# Design review: a minibinder for a Limosilactobacillus ABC transporter domain-containing protein

The target was an ABC transporter domain-containing protein from Limosilactobacillus.

Target sequence: MSSITINDLVYDAKSGDQLDNVSLELKSPQVVGICSNDTGAATALEDLLSVRGKILNGDVTINGVPFKKYKRQSKNEIGRIDDVVLKGKTVAKAVDHALRHRKNALKPKQALQMLKSLKFEPDQMIASLNEAQQLELRIALLLAWQCPIVILSDAFDGLEENKRQMIGHLVKDYAQKVDALVLFTSKNISTLMRFAHTLYYFNGSHLTSARDLSMNDGVDCTVTVVGTGFPIDNAVKLGAHMLEEAGNETRFLFTGNIQTLLPLLEQSTITDVRIEDATIEDELMAY

Starting binder: MEKIIKIYIDPRGKEYDIIIRISPDGTMLVVIRNENGKEAEIYIVDKEERDAELILFVHDFMYRN

All structures and binding changes described here were predicted by computation, not observed in experiments.

## The binder's first strand

Step 1 was D10K. The binder's D10 formed a backbone-to-backbone hydrogen bond with target I275. As far as predicted binding went, the swap was neutral, and the starting design remained the reference. K10 kept that bond, which probably explains why reversing the side chain's charge mattered so little.

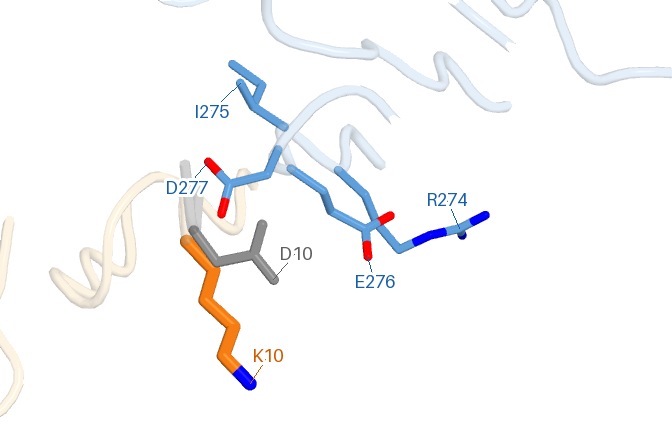
D10K beside target R274, I275, E276 and D277, with the old side chain in gray, the new one in orange and the target's residues in blue. These views use one predicted model apiece and draw its polar contacts as dashes; the text goes by what most predictions agree on, which may be fewer bonds.

Step 2, P11I, replaced a proline that rested against target C221. With this swap, the target was predicted to be held more tightly, and the variant became the reference. I11 touched I275, E276 and D277 as well as C221, while binder D10 gained a backbone hydrogen bond with target D277. Isoleucine suits a β-strand better than proline, so it likely extended the strand pairing while covering more surface.

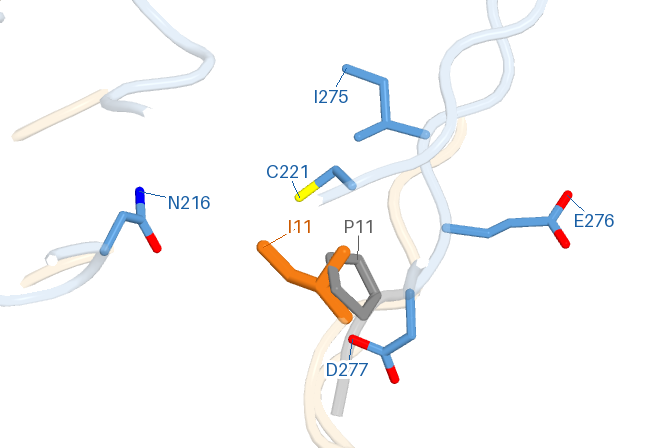
P11I with target N216, C221, I275, E276 and D277.

Step 3 was K6R, at a residue whose backbone paired with target T271 and V273. The prediction flagged no real change in affinity, and the swap was set aside. R6 kept the same pairing, suggesting that the choice of positive side chain was unimportant.

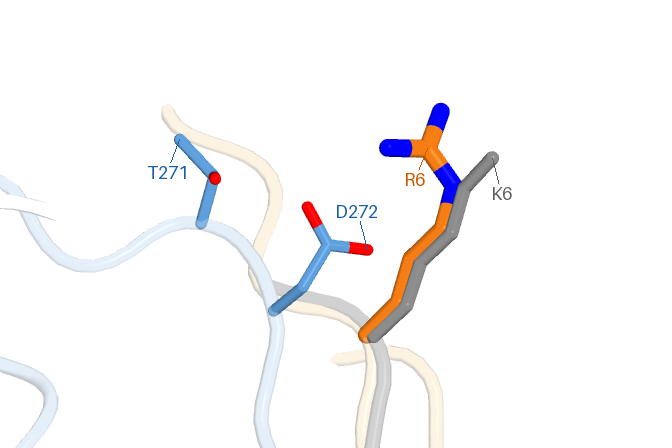
K6R next to target T271 and D272.

## The helix and the third strand

Step 4 was H59F, in the binder's helix. H59 lay against target M193, R211, L213 and Q259 and hydrogen-bonded to the backbone of D212. The computed outcome for engagement of the target was an improvement, so the variant became the reference. F59 gave up the hydrogen bond but kept the other neighbors. A nonpolar ring probably suited the methionine, the leucine and the aliphatic stretches of R211 and Q259 better than a polar one.

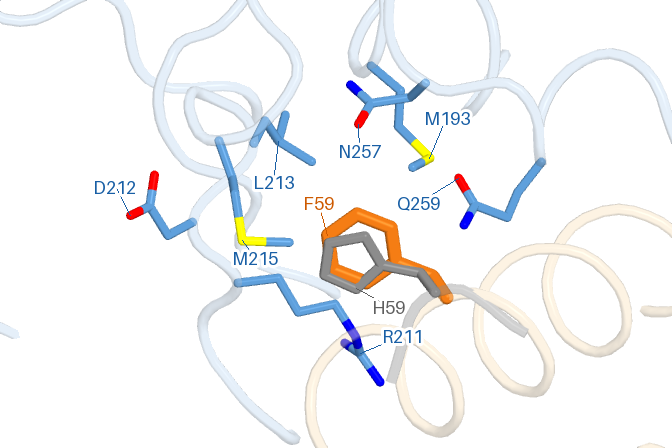
H59F among target M193, R211, D212, L213, M215, N257 and Q259.

Step 5, M28Y, changed a third-strand residue that only grazed target E266. The variant's predicted engagement remained steady, and the reference stood. Y28 hydrogen-bonded to E266, and binder D51 no longer sat close to that like charge. The new bond may have done little more than replace one with water.

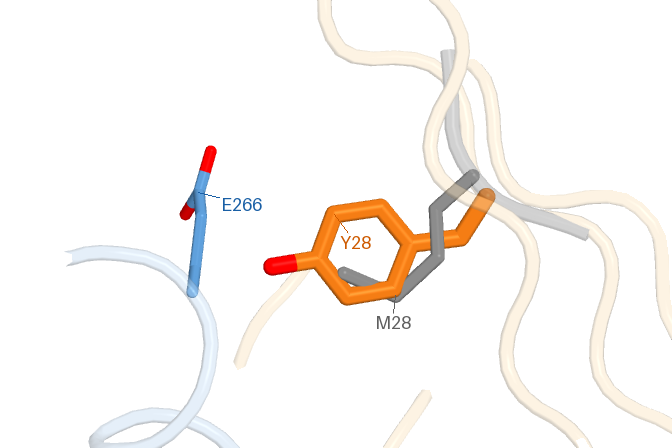
M28Y near target E266.

Step 6 was F59N, replacing the ring that sat among target M193, R211, L213 and Q259. For modelled binding, the swap was detrimental, and F59 stayed. N59 reached only M193 and Q259, and binder M62 lost touch with target I258. The small polar amide likely left this site underfilled.

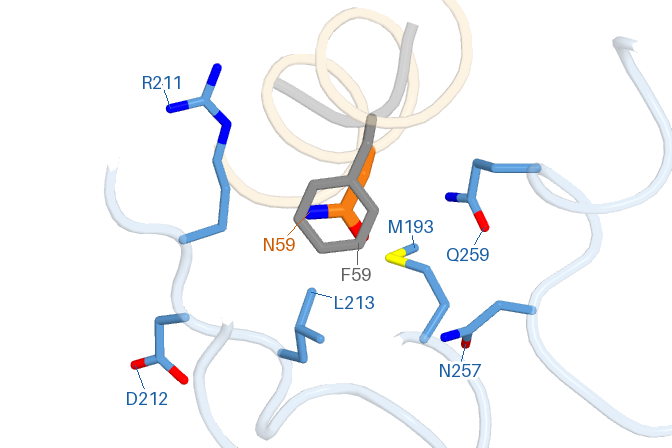
F59N among target M193, R211, D212, L213, N257 and Q259.

Step 7, D60Y, replaced a helix residue that formed a salt bridge with target R211. With this swap, the target was expected to be held more weakly, so D60 was retained. Y60 found no stable partner, and packing of binder E49 on target N37 and binder A52 on target I189 also disappeared. Losing the charge pair was the likeliest cause, and it may have loosened the helix more widely.

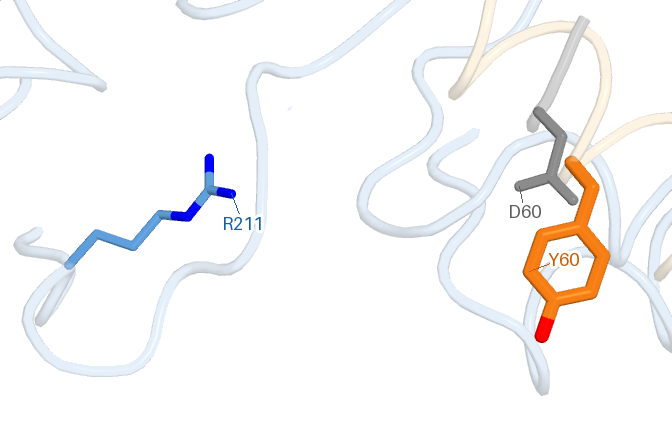
D60Y beside target R211.

## The first and third strands

Step 8 was I5V, at a first-strand residue that leaned on target L265. The prediction flagged it as making little difference to affinity, and the reference was unchanged. V5 still reached L265, so a shorter branched hydrophobic side chain was apparently enough.

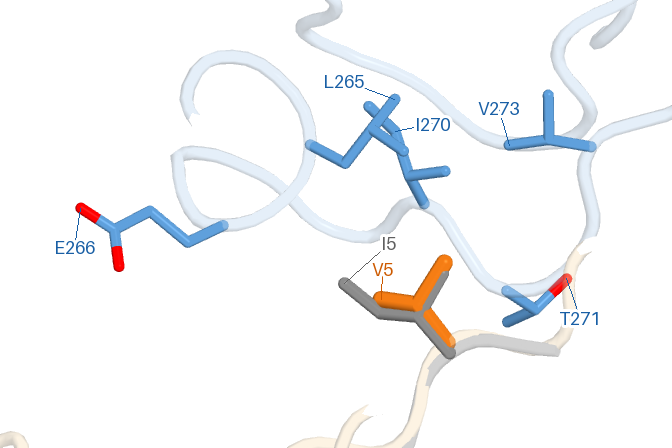
I5V with target L265, E266, I270, T271 and V273.

Step 9, M28H, revisited the methionine that brushed target E266. The computed outcome for engagement was essentially no change, and M28 stayed. H28 both packed against E266 and hydrogen-bonded to it. As with tyrosine, a new polar contact here seemed to repay little beyond the cost of displacing water.

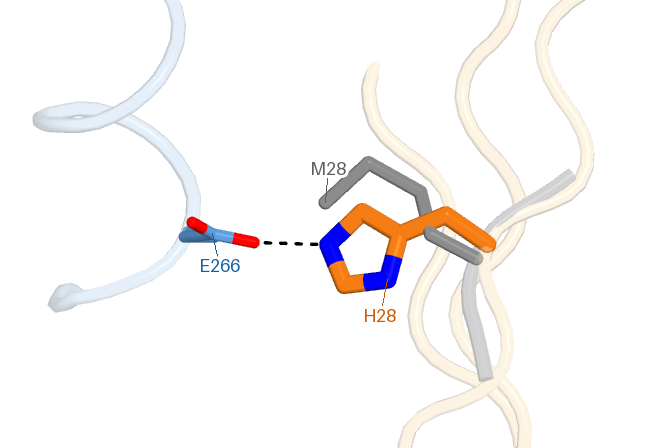
M28H near target E266.

Step 10 was Y8N. The backbone of binder Y8 paired with target V273 and I275. Predicted engagement held roughly level, and the swap was not carried forward. N8 preserved the pairing and added a hydrogen bond to R274, while binder M62 lost its contact with target I258. The backbone probably did most of the work at this position.

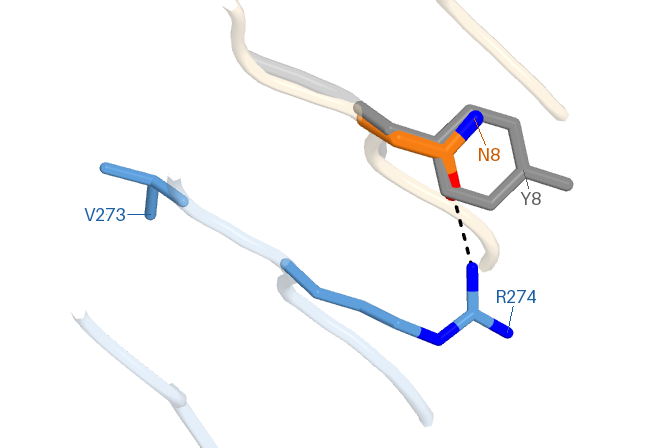
Y8N alongside target V273 and R274.

## The helix and the first strand

Step 11, F59M, returned to the phenylalanine that packed against target M193, R211, L213 and Q259. In terms of predicted binding, it was severely detrimental, and the reference kept F59. M59 touched the same residues, so the contacts did not explain the size of the loss. The M62 contact with target I258 vanished again, but it had also done so in the neutral Y8N. A flat, rigid ring may have filled the site in a way that a flexible chain could not, since both methionine and asparagine fell short.

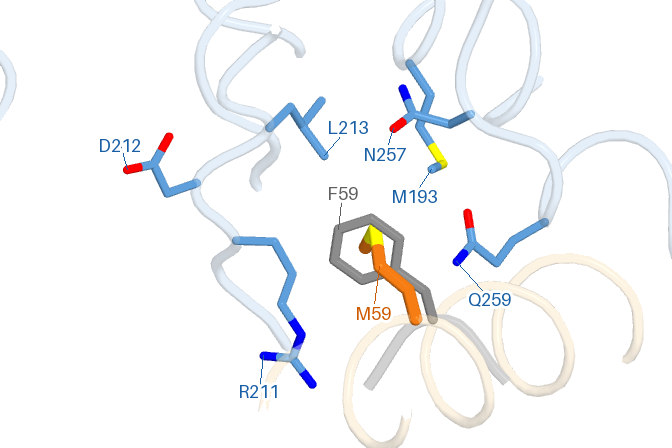
F59M among target M193, R211, D212, L213, N257 and Q259.

Step 12 was K6N, again at the residue paired through its backbone with target T271 and V273. The target was expected to be held about as tightly as before, and K6 remained. N6 kept those bonds. Together with K6R, this suggested that neither side-chain length nor positive charge mattered much here.

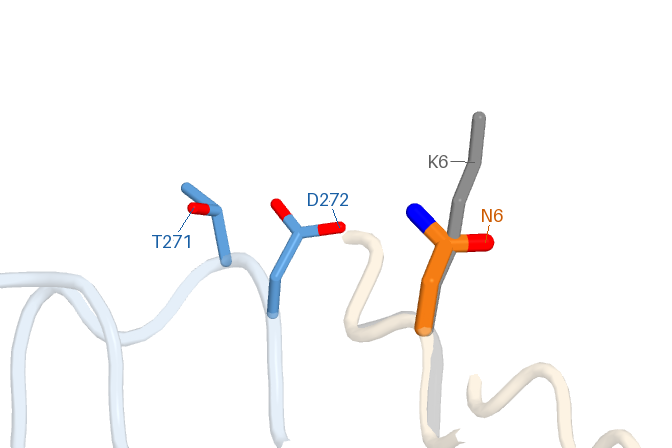
K6N next to target T271 and D272.

Step 13, R50Q, changed a helix residue that made a salt bridge with target E266. The prediction flagged no appreciable shift in affinity, so the reference stood. Q50 barely reached E266, and binder L54 lost its packing on target P263. This bridge apparently contributed less than the one between binder D60 and target R211.

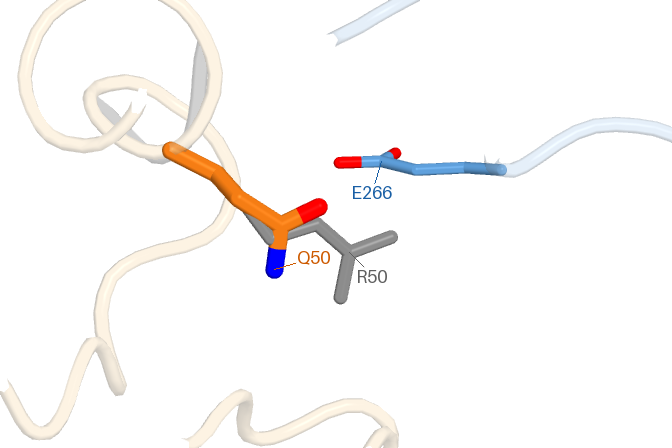
R50Q near target E266.

Step 14 was I55L. In the helix, I55 nestled against target M193, Q259, T260 and P263. The modelled outcome for engagement was a loss, and I55 was kept. L55 retained those neighbors and added I189, while binder L54 lost target P263, as it had in the neutral R50Q. The contacts alone did not account for the result, though leucine's different branching may have fitted less well.

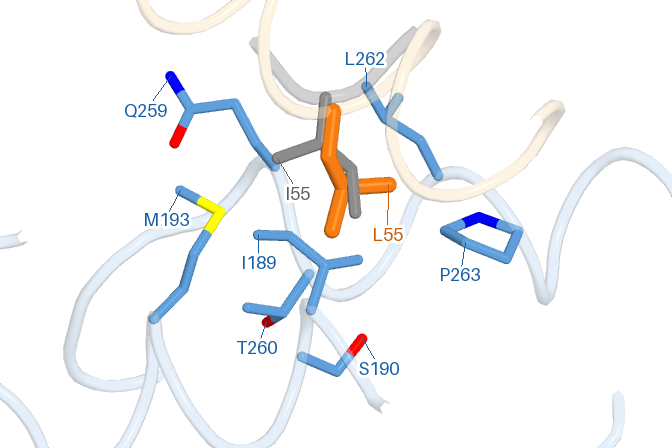
I55L among target I189, S190, M193, Q259, T260, L262 and P263.

## What the target wants

The best design carried P11I and H59F. It was predicted to bind far better than the starting design, with a confidently modelled interface.

Final binder: MEKIIKIYIDIRGKEYDIIIRISPDGTMLVVIRNENGKEAEIYIVDKEERDAELILFVFDFMYRN

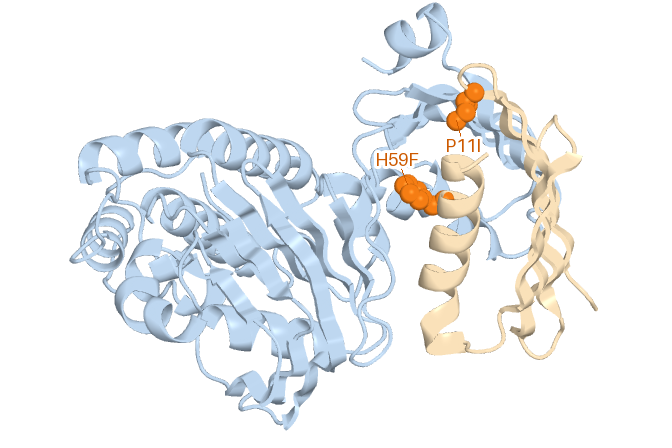
The final complex, with the target in pale blue, the binder in pale orange and the side chains that differ from the start as orange spheres.

The predictions favored a binder strand paired with the target's edge from T271 to D277. Binder positions 6, 8 and 10 bonded through the backbone and tolerated the side chains tried. Position 11 did better with isoleucine than proline, and position 5 accepted either isoleucine or valine against target L265. Binder I7 and I9 added hydrophobic packing but were not varied.

On the helix, the predictions favored phenylalanine at 59 against target M193 and L213, aspartate at 60 opposite target R211, and isoleucine at 55. They argued against asparagine and especially methionine at 59, against giving up the charge at 60 for tyrosine, and against leucine at 55. Adding or removing polar contacts with target E266, from binder positions 28 and 50, made little predicted difference.